The site on this target, a DUF3144 domain-containing protein from Rhodospirillales, posed a problem of mixed chemistry. Its helices expose leucines and other nonpolar side chains among charged and polar ones, so a binder has to cover greasy surface without stranding groups that need water or a partner. The effects described here, structures and outcomes alike, were predicted by a model and may not reflect real binding.

The target sequence: MTVGQRRTDDTAGVLPPQEGLANLRSELLLTLPRLLNRAMQGYSRFAAGCPPDDPKGFVAYQAGCRAALSHVQLLVKLAHWARANGLDEPPEFDADRLDGLIREAEDALRNETIDDQ

The starting design, a 94-residue minibinder: SEKEMINQLIDFIAKNLDDPNVKKQIRAFIVAFGWRAILILAFERLIKAKTREEKKKLIKALILVTEVSIEQEPGNEYLKDLLERLRKMEKIVN

This is the structural model for those sequences.
Amino acid sequence: MTVGQRRTDDTAGVLPPQEGLANLRSELLLTLPRLLNRAMQGYSRFAAGCPPDDPKGFVAYQAGCRAALSHVQLLVKLAHWARANGLDEPPEFDADRLDGLIREAEDALRNETIDDQ
Amino acid sequence: SEKEMINQLIDFIAKNLDDPNVKKQIRAFIVAFGWRAILILAFERLIKAKTREEKKKLIKALILVTEVSIEQEPGNEYLKDLLERLRKMEKIVN
């Protein structure tokens, strides 16, 4: 916390509200996956329903779809806030990993799944 | 976890490939998690997919994520190359 090497005074542990936000951030990172799953499932179930044939019913259907997607987008914004304020990018998602996966997928598709398709 | 949330995004895309609102949600997820993490997890799922139908959906999802990522980074030659490679994979599965 004290990045200044000359002194250790002034900022360490002084910000109880900042500590409270760190605790909130941690709680959100633990709960957001479940909340996102529920929100996305809610959209999928609502959107998969048969849209009403009448103009008023169709407008209400579209409003419901927009509301469900806005809820998803809000949760994604909270996930971004929790990540940005807490830490750098996860190290397990590097460029070498992606390159290897792309090549593996290309090879797998060319070499064996053609007969099954 | 971030991994779990990204996998839920991939499922969401695969279920809603024809929904024009999906691109807006993909943009938000790219801002939140980065396109590299999304692509890694989607490719892991593609490699493990057992059915042709699942592979088709995952390749279409990968194409869509890559297209949206290029819209956000128009000069990224890595993503442009990846898009061409994905279109070749789509031909193989189709």

Step 1 made M5S+F33H. In the binder's first helix, Met5 lay against target Leu32, Pro33, Leu36 and Ala79, while Phe33 in the second helix rested on target Arg83. The pair scored about level with the start and was not kept. Ser5 only grazed target Leu30, and His33 hydrogen-bonded to the backbone of target Leu29. The new bond may have offset lost packing, but the two effects could not be separated.

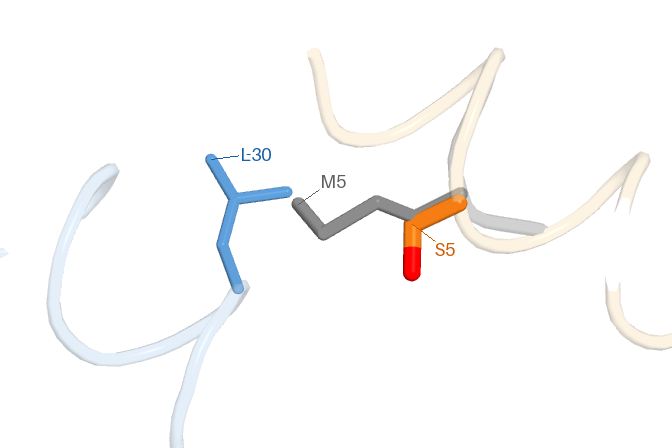
M5S near target Leu30, with the old binder laid onto the new pose; in close-ups the old side chain is gray, the new one orange and target residues blue. Here and below, any dashes link polar atoms that lie close in one sampled model; the text goes by what most predictions agree on, which may be fewer bonds.

Step 2 tried S1W+R52N. Ser1, at the binder's tip, brushed target Leu29 and Pro33, and Arg52 in the fourth helix had no lasting contact. This variant underperformed in silico. Trp1 settled against target Leu29, Pro33 and Arg83, and Asn52 stayed off the interface, but binder Phe43 lost target Leu101. The contacts did not reveal which edit was responsible.

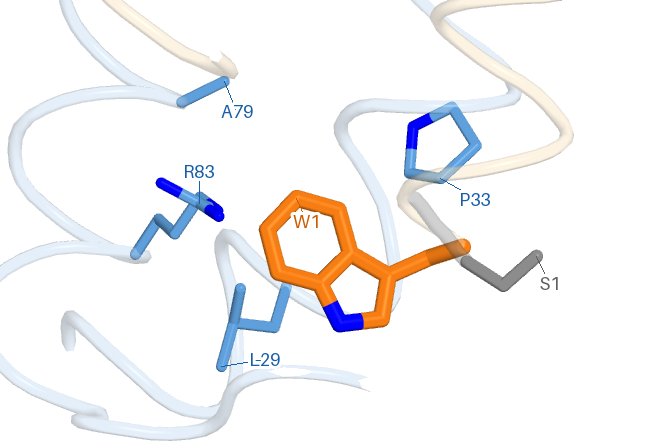
S1W with target Leu29, Pro33, Ala79 and Arg83.

Step 3 combined E2M+Y78F. Glu2 formed a salt bridge with target Arg83 and touched Pro90; Tyr78, in the fifth helix, lay on target Leu98 and hydrogen-bonded to Asp99. The combination was computed to be favorable and became the working design. Met2 still leaned on Arg83, Phe78 met Leu98 and Ile102, and binder Leu9 picked up target Met40. Nonpolar packing may have been worth more than the polar bonds given up, though neither edit could take the credit alone.

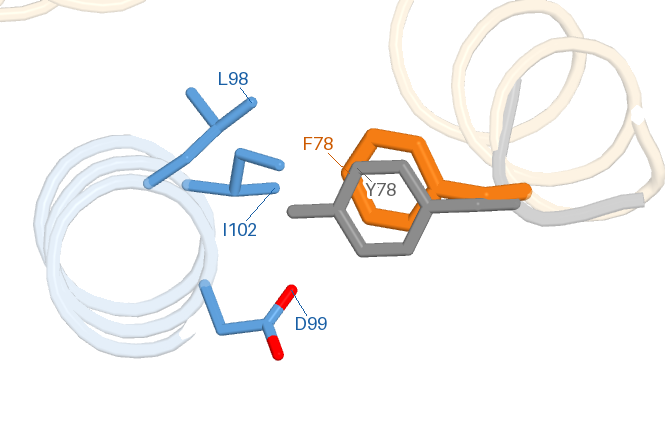
Y78F with target Leu98, Asp99 and Ile102.

Step 4 applied M5I+L9M to the first helix, where Met5 covered the patch around target Leu32 and Pro33, and Leu9 touched target Met40. The result was computed to be neutral, leaving the working design in place. Ile5 held only Pro33, while Met9 kept Met40. As in step 1, the broad reach of Met5 seemed dispensable.

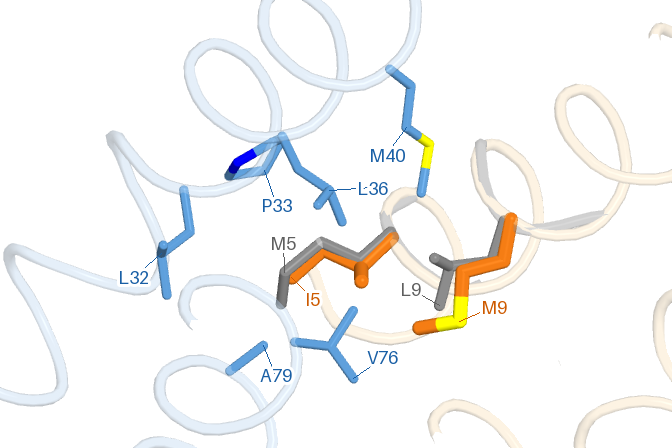
M5I+L9M with target Leu32, Pro33, Leu36, Met40, Val76 and Ala79.

Step 5, D19G, concerned the loop after the first helix, where Asp19 sat against target Tyr43 and hydrogen-bonded to it. The variant scored below the working design. Gly19 had no steady partner on the target. Losing the bond probably mattered, and glycine may also have loosened the loop.

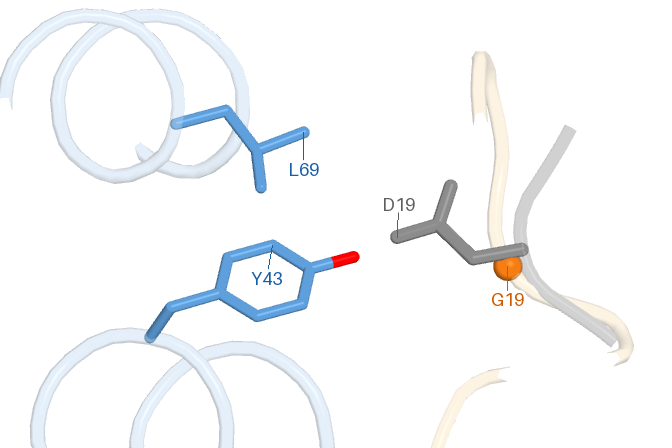
D19G with target Tyr43 and Leu69.

In step 6 the edit was F12M. Phe12, in the first helix, spanned target Met40, Tyr43 and Leu69. The swap was computed to be unfavorable. Met12 retained just Met40, binder Leu9 lost that same residue, and binder Asn16 lost its hydrogen bond to target Ser44. A flexible chain apparently could not replace the broad, flat ring.

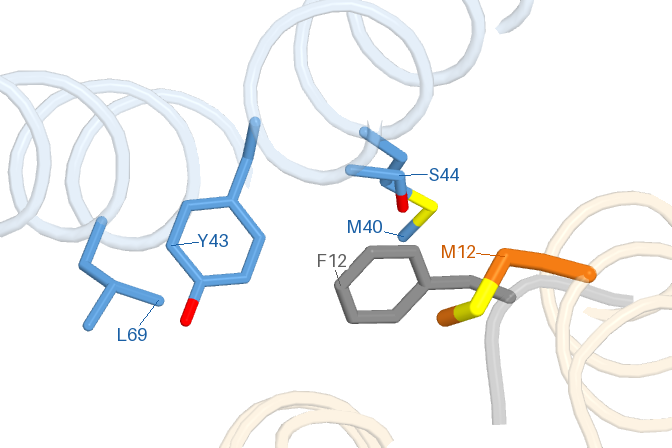
F12M with target Met40, Tyr43, Ser44 and Leu69.

Step 7 introduced R36K+I59P. Arg36, in the third helix, rested on target Asp94, and Ile59, in the fourth, made glancing contact with target Leu109. In silico the pair performed much like the working design, and it was not adopted. Lys36 skimmed target Phe93, Pro59 remained marginal, and binder Leu46 gained target Ala105 and Leu109. Proline usually strains a helix, and the contacts did not explain its tolerance here.

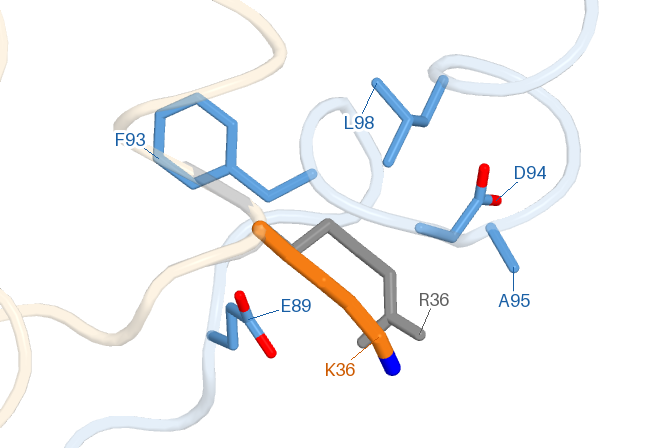
R36K with target Glu89, Phe93, Asp94, Ala95 and Leu98.

Step 8 was L9K, at the leucine lying on target Met40. It underperformed the working design in silico. Lys9 only brushed target Asn37, the binder shifted, and its Glu4 and Met5 came away from target Pro33. Since methionine had been tolerated here in step 4, the likely trouble was a charge beside nonpolar surface.

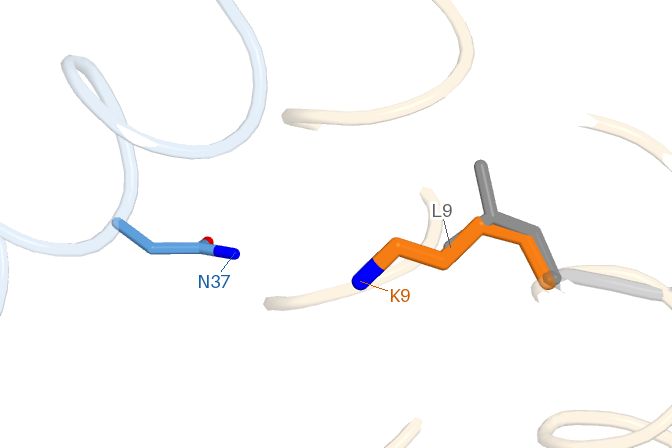
L9K near target Asn37, with the old binder laid onto the new pose.

Step 9 made F12Y, adding a hydroxyl to the ring that met target Met40, Tyr43 and Leu69. The computed effect was unfavorable. Tyr12 kept Met40 alone, and a new salt bridge from binder Lys3 to target Glu92 did not compensate. Aromatic character was evidently not enough; the hydroxyl may have lacked room or a partner.

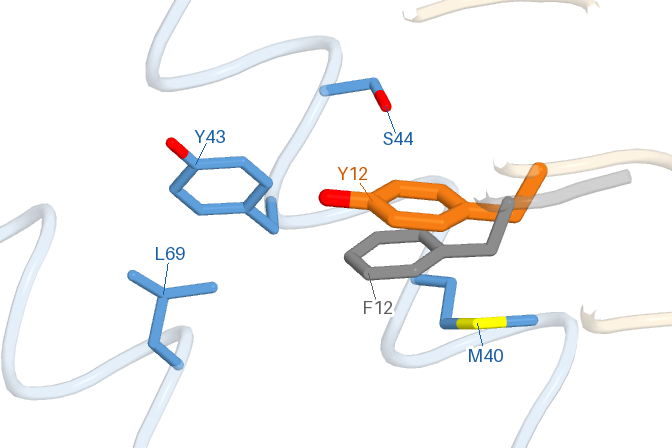
F12Y with target Met40, Tyr43, Ser44 and Leu69.

Step 10 paired K57R+F78Y. Lys57, in the fourth helix, had no stable target contact, and Phe78 lay on target Leu98 and Ile102. The variant scored on a par with the working design, which stayed unchanged. Arg57 also found no partner, while Tyr78 recovered the hydrogen bond to target Asp99 in place of the Ile102 contact. Either ring therefore seemed acceptable, hinting that E2M had contributed to the gain in step 3.

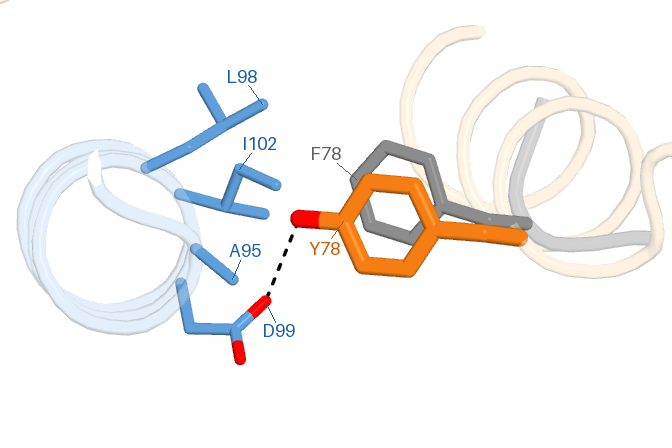
F78Y with target Ala95, Leu98, Asp99 and Ile102.

Step 11 enlarged two side chains with A28L+M89Y. Ala28, in the second helix, lightly touched target Gln73 and Val76; Met89, in the fifth, lay along target Glu106 and Leu109. Together they scored below the working design. Leu28 pressed on Gln73, and Tyr89 kept the old partners while adding a hydrogen bond to target Arg110, but binder Ile92 moved from Leu109 to target Thr113. Extra bulk at either position may have disturbed the fit.

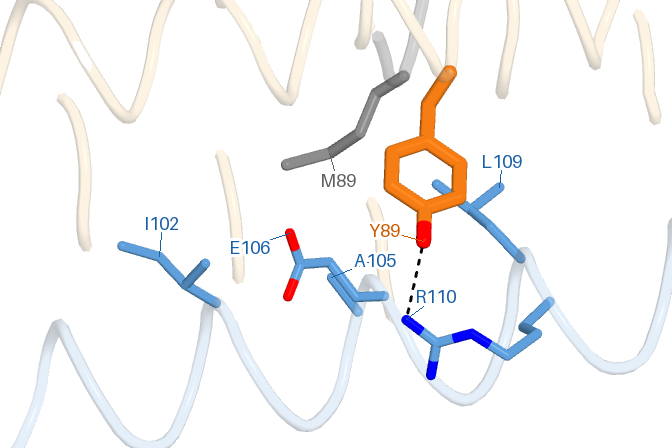
M89Y with target Ile102, Ala105, Glu106, Leu109 and Arg110.

Step 12 turned to A32Q. Ala32, in the second helix, sat against target His80, and its backbone hydrogen-bonded to His80 and Arg83. Glutamine underperformed in silico. It reached target Val76 and added a hydrogen bond to His80, but the backbone bond to Arg83 disappeared and binder Met5 left target Leu32. The longer side chain probably hindered the close approach of the helices.

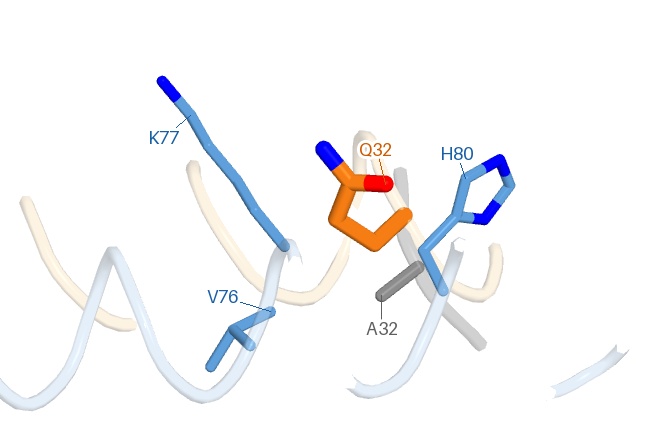
A32Q with target Val76, Lys77 and His80.

Step 13, A32K, placed a long, charged side chain at the same spot beside target His80 and Arg83. This was computed to be unfavorable. The backbone of Lys32 bonded to target Ser26 instead, and the binder's first helix lost contacts with target Leu32 and Pro33. Size was again a plausible cause, perhaps compounded by repulsion from Arg83.

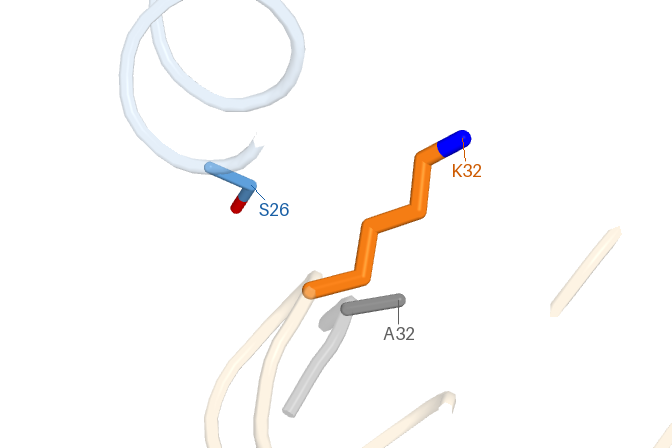
A32K near target Ser26, with the old binder laid onto the new pose.

With F12I, step 14 put a branched aliphatic residue in place of the ring on target Met40, Tyr43 and Leu69. The variant scored below the working design. The binder changed position, carrying Ile12 to target Ser70, His71 and Leu74 and bringing binder Lys24 near the like charge of target Arg38. Taken with methionine and tyrosine, this suggested that the patch needed the particular shape of phenylalanine.

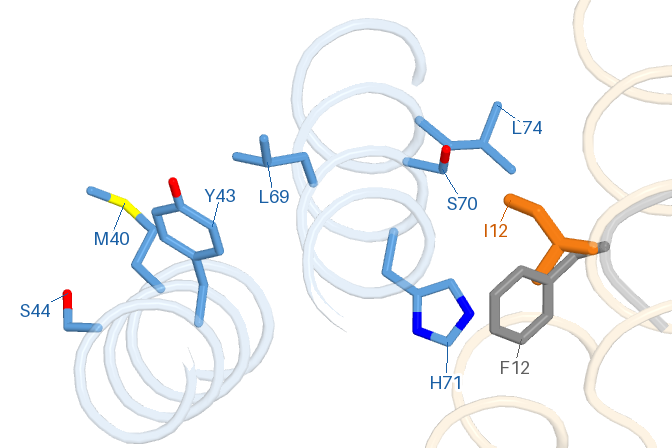
F12I with target Met40, Tyr43, Ser44, Leu69, Ser70, His71 and Leu74.

Step 15 tested A32I, a larger nonpolar replacement for the alanine against target His80. It underperformed in silico. The binder docked differently, with Ile32 on target Leu28, Leu78 and Trp81. Polar, charged and nonpolar replacements had now all fared worse, pointing to limited space as the common cause.

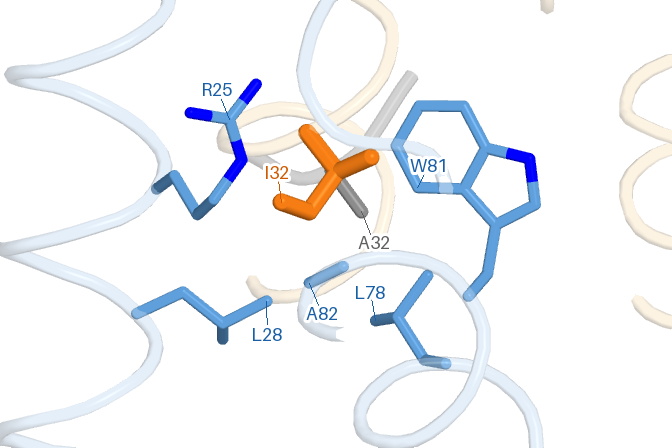
A32I with target Arg25, Leu28, Leu78, Trp81 and Ala82.

Step 16 made Q25I in the second helix, where Gln25 touched target Leu69 and hydrogen-bonded to its backbone. Isoleucine outperformed the working design in silico and was carried forward. Ile25 lay against target Leu69 and Val72, and binder Ala28 settled onto target Val76, although binder Leu9 lost Met40. Matching this aliphatic stretch with a nonpolar side chain likely outweighed the lost hydrogen bond.

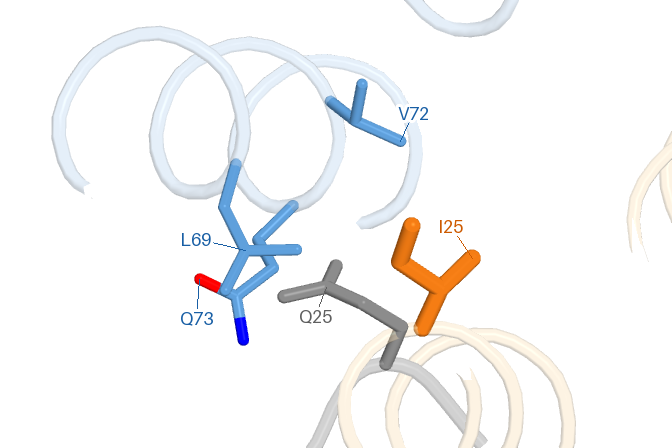
Q25I with target Leu69, Val72 and Gln73.

The best design carried E2M+Q25I+Y78F. It scored far above the start, and its interface was predicted with confidence.

Its sequence: SMKEMINQLIDFIAKNLDDPNVKKIIRAFIVAFGWRAILILAFERLIKAKTREEKKKLIKALILVTEVSIEQEPGNEFLKDLLERLRKMEKIVN

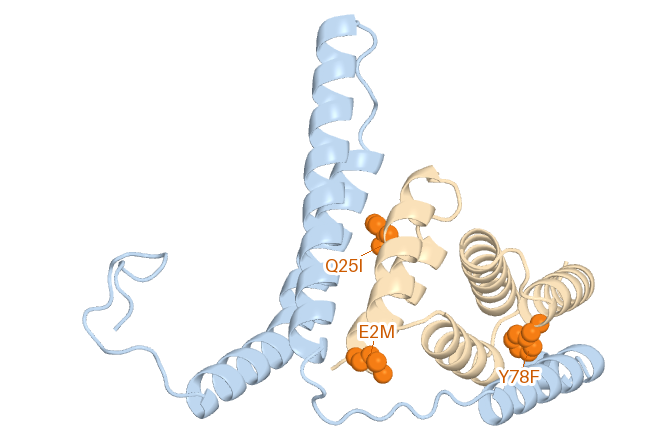
The final complex, with the target pale blue, the binder pale orange and side chains that differ from the start shown as orange spheres.

For this target, the predictions favored a binder with phenylalanine at position 12 against target Met40 and Tyr43, aspartate at 19 bonding to Tyr43, isoleucine at 25 on target Leu69 and Val72, and a small alanine at 32 beside target His80. Position 78 accepted phenylalanine or tyrosine over target Leu98. Binder Ile40, Phe43, Ile47 and Leu82 covered the nonpolar face running from target Phe93 to Ala105, flanked by salt bridges from binder Glu44 to target Arg97 and from binder Arg85 to target Glu106; these were never edited, so their importance was inferred from contacts alone. The predictions argued against enlarging position 32, replacing the ring at 12, putting glycine at 19 or lysine at 9, and assuming that a bigger side chain or an extra hydrogen bond would improve the fit.